# Editing a minibinder against a DUF2190 family protein

The binder, an 87-residue miniprotein, covered an exposed β-strand of its target, a DUF2190 family protein, along with a hydrophobic patch on one side and a loop of small residues on the other. All structures and binding outcomes described here were computed, and none was measured in an experiment.

Target sequence: MAKKAHDDVIDGALIVVRSNCTRMTACVGEPTTYAEANTGGAKCLAVATMVAGDFTLSAGDVSGRKIRVGAKSGVSITATGSVDHIALLDVTNARLLYVTTCGSQVLTSGNSMSFAAWDIEIASPV

Starting binder: SINVYEVIEGDDPEIAAAERRTRASSPEEVEDIAFEAIVRILRRRGERPLMVVMKQEGDDVTLTFSYLDRRGRPRRETMRLRRLGSQ

A model of the two together, with the target as the first chain:
Amino acid sequence: MAKKAHDDVIDGALIVVRSNCTRMTACVGEPTTYAEANTGGAKCLAVATMVAGDFTLSAGDVSGRKIRVGAKSGVSITATGSVDHIALLDVTNARLLYVTTCGSQVLTSGNSMSFAAWDIEIASPV
Amino acid sequence: SINVYEVIEGDDPEIAAAERRTRASSPEEVEDIAFEAIVRILRRRGERPLMVVMKQEGDDVTLTFSYLDRRGRPRRETMRLRRLGSQ
């Protein structure tokens, strides 16, 4: 017998991101704290403003559920470094909600960048 | 007024050709137009766009695209556009 989790149960975790994420940041190195990843933090290279409308819930690619983080274009680069992580932040509650990796690329202060859309997926239990 | 930008250099000929001539008021509009076009091309090829970085130097705009190819390997390519004039 397979294990089960109702879509609403899985979505509960993903909705925490949609309901609370207010920033997406490009980071040099893996941030482990909110402060490192946020504006003015040691690892933060660029900051995009996020709102609930930037997130779309859907079925996972194979099973479970996912939330798509929408693309963000024209984001100003405020510090020079090689981005290799992306962070989602909740400014209101000072939380580091999620961290993912990205392909390494040099970001130079004064230039701009765009994030392509990407997904957070939670598979059904096995 | 509207500026016309022309692609003068690109690593992938198909990607460079996608927006050979771009009408835009600013380099930021060029970035938006090119990003949308490159996303369309990569998605048709089964490749996953990750990030685009824009660098402006006078009349030249350099766009650097990172993506994952069909095998999940990271790729990075550049495209360069030059402002020809305004309308």

Leu50, Val52 and Met54 in binder strand 3 paired through backbone hydrogen bonds with target Ala116, Ser114 and Ser112. Binder Met51 and Val53 covered the hydrophobic patch, while helix 2 lay against the paired target strand and the loop around target Ser73.

## 1. F35S

What F35S did to predicted binding was weaken it greatly. Phe35, in binder helix 2, had rested against target Ala71, Ser114, Phe115 and Ala116. With serine, no reliable complex emerged, probably because a small polar group could not replace the ring's broad surface.

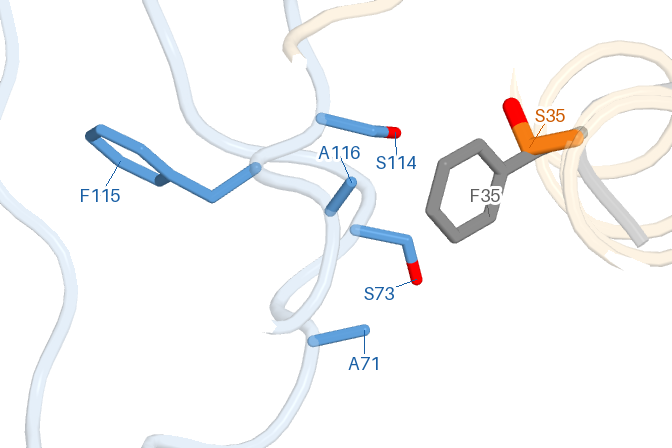
F35S beside target Ala71, Ser73 and Ser114 to Ala116, with the old side chain gray, the new one orange and target residues blue. In every panel, a dashed line is a polar contact in that particular model; the discussion ignores those that don't recur across predictions.

## 2. R76K

Relative to the starting design, R76K seemed to strongly disfavor complex formation in the model. Arg76, in binder strand 5, had only grazed target Gln105, and lysine grazed Ser104 and Gln105. Such faint contacts did not explain the loss.

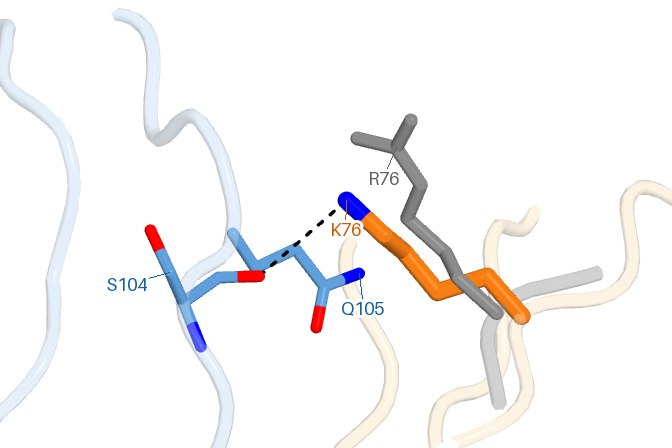
R76K near target Ser104 and Gln105.

## 3. S66Y

In predicted binding, the S66Y candidate was essentially unchanged, and it was not kept. Ser66, in binder strand 4, had hydrogen-bonded to target Gln105, whereas tyrosine leaned on Gly103. That packing may have offset both the missing bond and two other losses: binder Met51 left target Phe115, and binder Thr64 stopped bonding to Gln105.

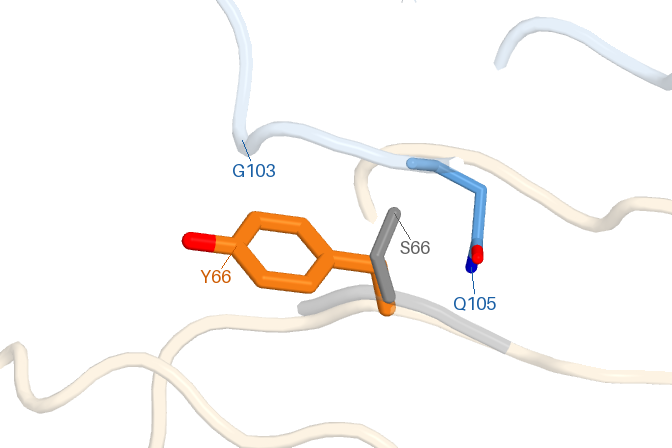
S66Y with target Gly103 and Gln105.

## 4. S66T

With S66T engineered into the binder, the target was predicted to find it a tighter partner. Threonine preserved the hydrogen bond to target Gln105 and also packed against that residue, plausibly through its extra methyl group. This candidate became the best design so far, and later edits were built on it.

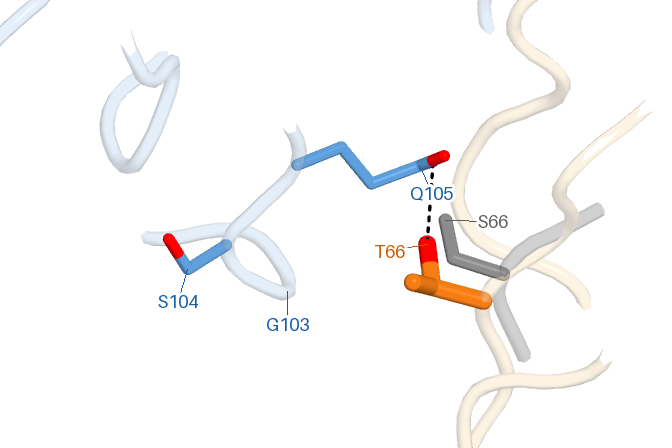
S66T beside target Gly103, Ser104 and Gln105.

## 5. F35I

The effect of F35I was to weaken modelled binding severely. Binder Phe35 had been touching target Ala71, Ser73 and Ser114 to Ala116, but the isoleucine candidate could not be placed with confidence. Hydrophobicity alone was apparently insufficient, since this short, branched side chain lacks the ring's reach and flat face.

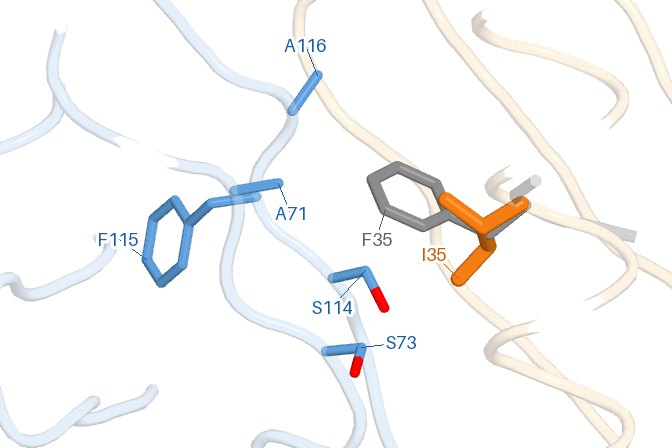
F35I among target Ala71, Ser73 and Ser114 to Ala116.

## 6. D32N

Compared with the best design so far, D32N seemed to leave computed complex formation about the same. Asp32, in binder helix 2, had brushed target Ser73 and Gly74, and asparagine hydrogen-bonded to Ser73. A surface bond competes with water, which may be why it brought no clear gain. Aspartate stayed.

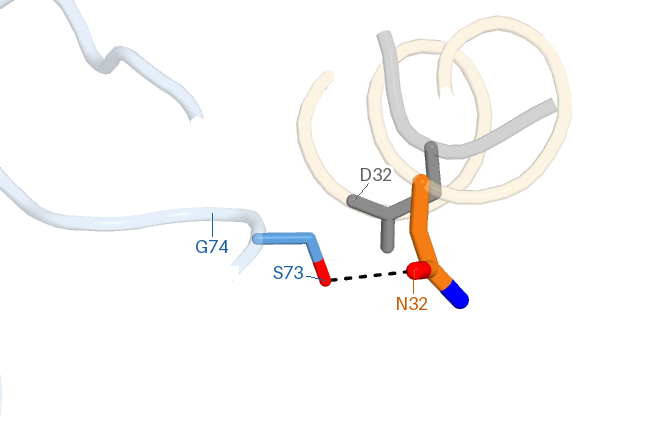
D32N next to target Ser73 and Gly74.

## 7. M54L

Binding-wise, the M54L candidate was predicted to be impaired. This position in binder strand 3 kept its backbone bond to target Ser112, but its packing moved from Ser112 to Asn111. Flexible methionine perhaps fitted against the paired strand better than branched leucine.

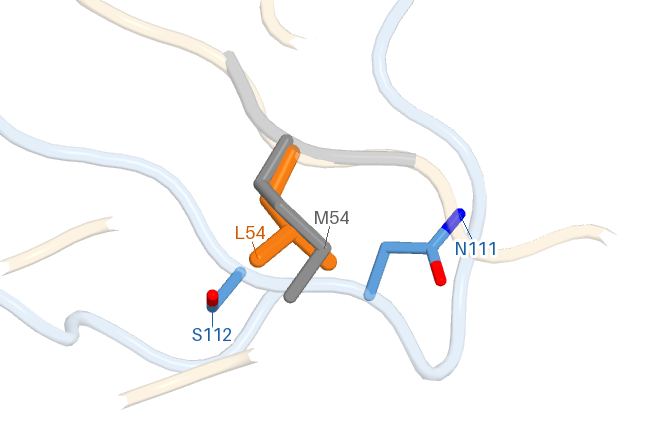
M54L alongside target Asn111 and Ser112.

## 8. R43P

Once R43P was introduced, the binder was expected to be a far looser partner. Arg43, in binder helix 2, had sat near the similarly charged target Arg68, yet replacing it left no dependable bound arrangement. Proline lacks the backbone NH that a helix needs, so helix disruption likely outweighed any relief from repulsion.

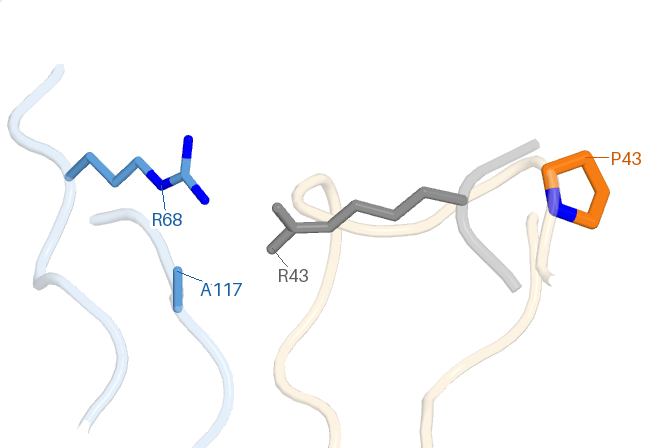
R43P laid onto the earlier design's pose, with target Arg68 and Ala117.

## 9. M51Q

What M51Q did to computed binding was weaken it sharply. Met51, in binder strand 3, had nestled among target Val83, Met113 and Phe115. Glutamine instead hydrogen-bonded to the backbone of target Gly103, apparently a poor exchange for hydrophobic packing.

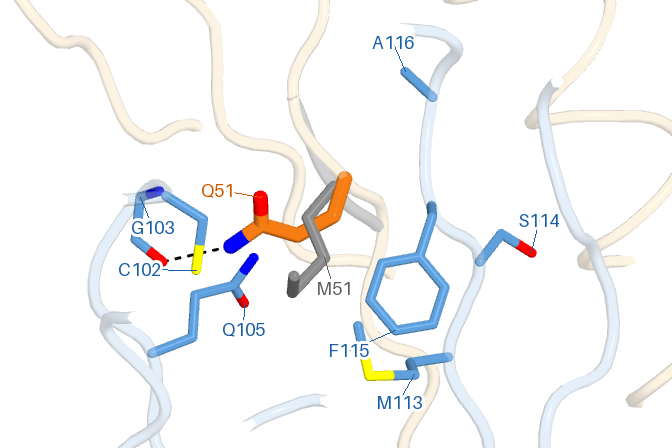
M51Q with target Cys102, Gly103, Gln105 and Met113 to Ala116.

## 10. M51F

Against the best design so far, M51F appeared to disfavor the modelled complex. Phenylalanine kept methionine's partners and added target Ile86 and Cys102, but binder Val53 lost contact with target Leu107. The patch seemed to accept a nonpolar ring more readily than glutamine, though its bulk may have disturbed neighboring packing.

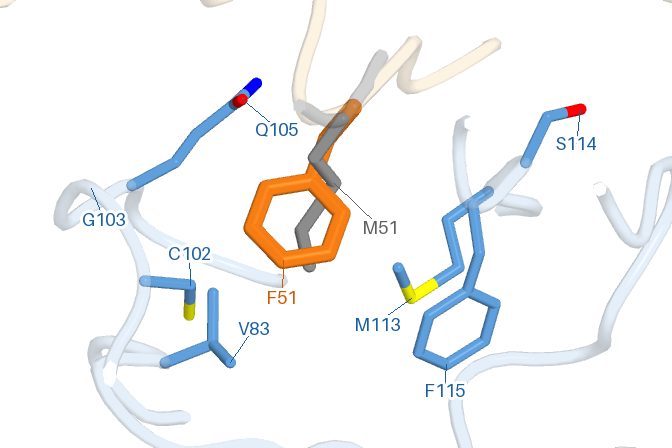
M51F among target Val83, Cys102, Met113 and Phe115.

## 11. P49T

In predicted binding, the P49T candidate was heavily impaired. Pro49, in binder strand 3, had lain against target Ala116, and threonine gave no convincing complex. Proline's ring may have held the backbone in a shape suited to the adjacent strand pairing.

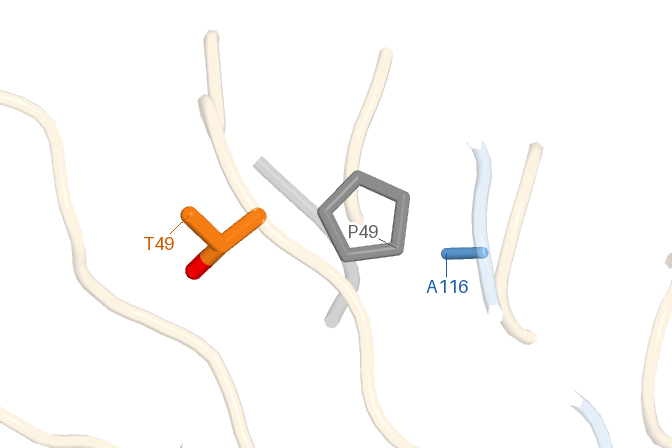
P49T superimposed on the earlier design's pose, beside target Ala116.

## 12. P49I

With P49I built in, the target was predicted to find the binder a much looser partner. Isoleucine still touched target Ala116, but binder Phe35 lost target Ser73 and binder Met51 lost target Phe115. Both polar and hydrophobic replacements had now fared badly, suggesting that proline's geometry mattered.

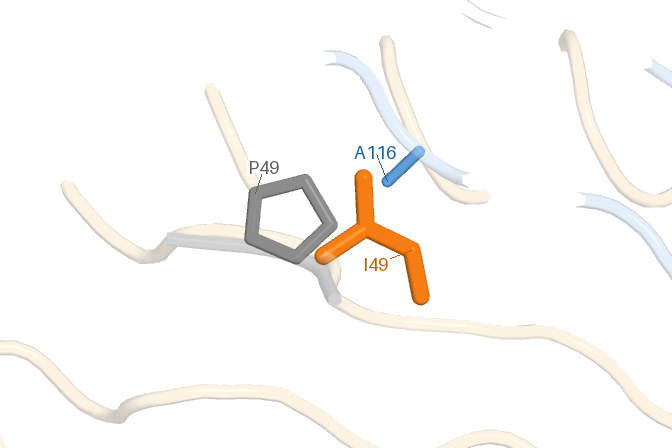
P49I next to target Ala116.

## 13. F35M

The effect of F35M on modelled binding was to weaken it. Methionine retained the contacts with target Ser114, Phe115 and Ala116 but missed Ala71 and Ser73. It cost less than serine or isoleucine, consistent with a position that rewards reach across both strand and loop.

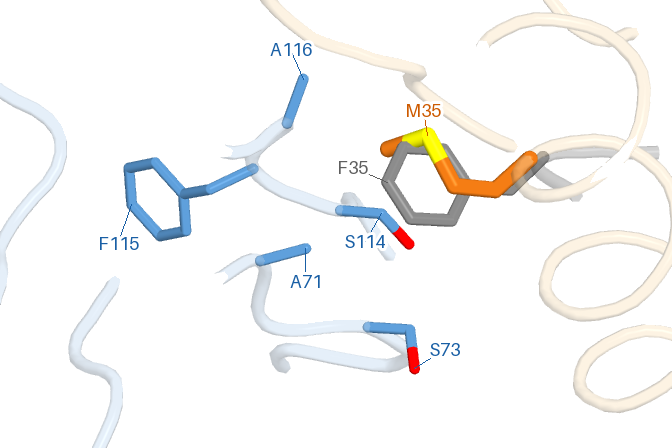
F35M with target Ala71, Ser73 and Ser114 to Ala116.

## 14. L50A

Relative to the best design so far, L50A seemed to strongly disfavor predicted complex formation. Binder Leu50 had shared a backbone hydrogen bond with target Ala116, and the alanine candidate found no trustworthy placement. Alanine can make the same bond, so that contact did not explain the result. Leucine may have supported the binder's own structure.

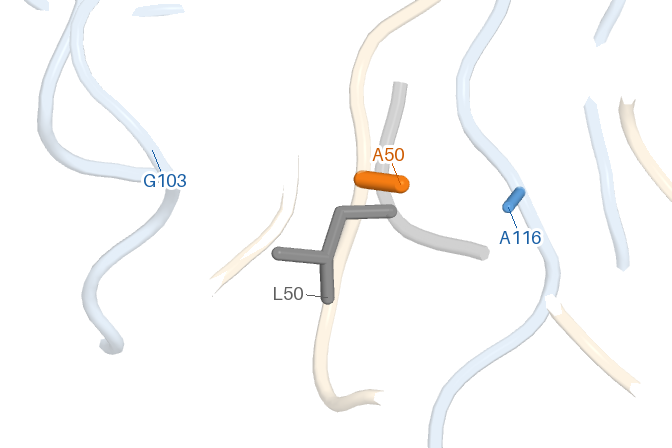
L50A near target Gly103 and Ala116.

## 15. E28K

Binding-wise, the E28K candidate was computed to be improved. Glu28, in binder helix 2, had made no lasting target contact. Lysine hydrogen-bonded to target Ser76 and the Gly74 backbone, and lay against Gly74 and Ser112. Its long, bond-donating side chain probably suited the loop's oxygen atoms.

Elsewhere, binder Asp32 gained a bond to the target Gly74 backbone and binder Gln56 gained a backbone bond to target Asn111, although binder Met51 left target Phe115. E28K joined S66T in the best design so far.

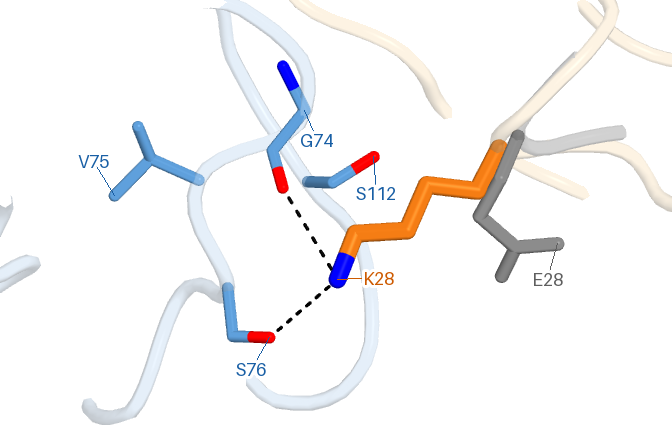
E28K beside target Gly74, Val75, Ser76 and Ser112.

## 16. E31L

With E31L added, the target was expected to find the binder a tighter partner. Glu31, in binder helix 2, had hydrogen-bonded along target Ser112, Met113 and Ser114. Leucine gave up those bonds but kept the packing on Ser112 and Met113. Stripping water from glutamate's charge may have cost more than its bonds repaid.

Binder Met51 regained target Phe115, while binder Lys28 let go of target Ser76 and Ser112. The edit was kept.

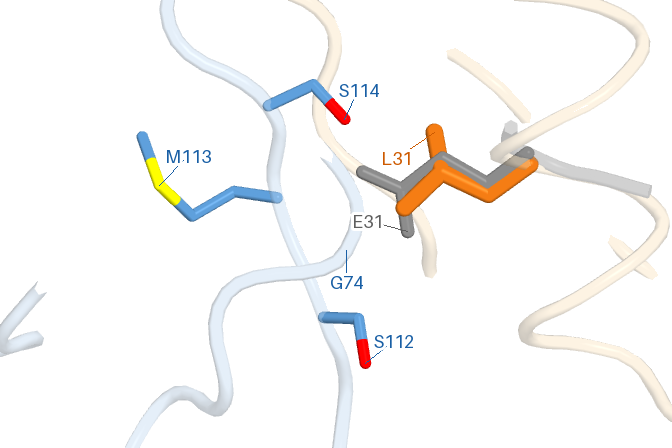
E31L with target Gly74, Ser112, Met113 and Ser114.

## What this target wants from a binder

The best design overall carried E28K, E31L and S66T. It was predicted to bind far better than the start, with a confidently modelled interface.

Final binder: SINVYEVIEGDDPEIAAAERRTRASSPKEVLDIAFEAIVRILRRRGERPLMVVMKQEGDDVTLTFTYLDRRGRPRRETMRLRRLGSQ

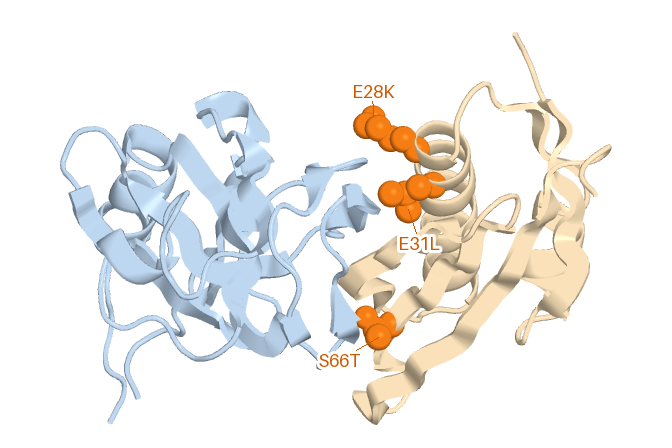
The whole final complex, with the target pale blue, the binder pale orange and side chains that differ from the start as orange spheres.

The predictions favored a binder whose Leu50, Val52 and Met54 paired with the backbone of target Ser112 to Ala116, with proline just before them at position 49. Flexible methionine was preferred at binder position 54 and at position 51, which met the hydrophobic patch of target Val83, Met113 and Phe115. Binder position 35 did best with an aromatic ring spanning the target's strand and loop.

Around that core, the predictions favored lysine at binder position 28 near target Gly74, nonpolar leucine at 31 against target Ser112 and Met113, and threonine at 66 to bond and pack with target Gln105. They also favored keeping binder Arg76, which hydrogen-bonded to the target Ser104 backbone in the final design. They argued against shrinking binder Phe35 or Leu50, replacing Pro49, putting a polar or bulkier residue at position 51, and introducing proline into helix 2.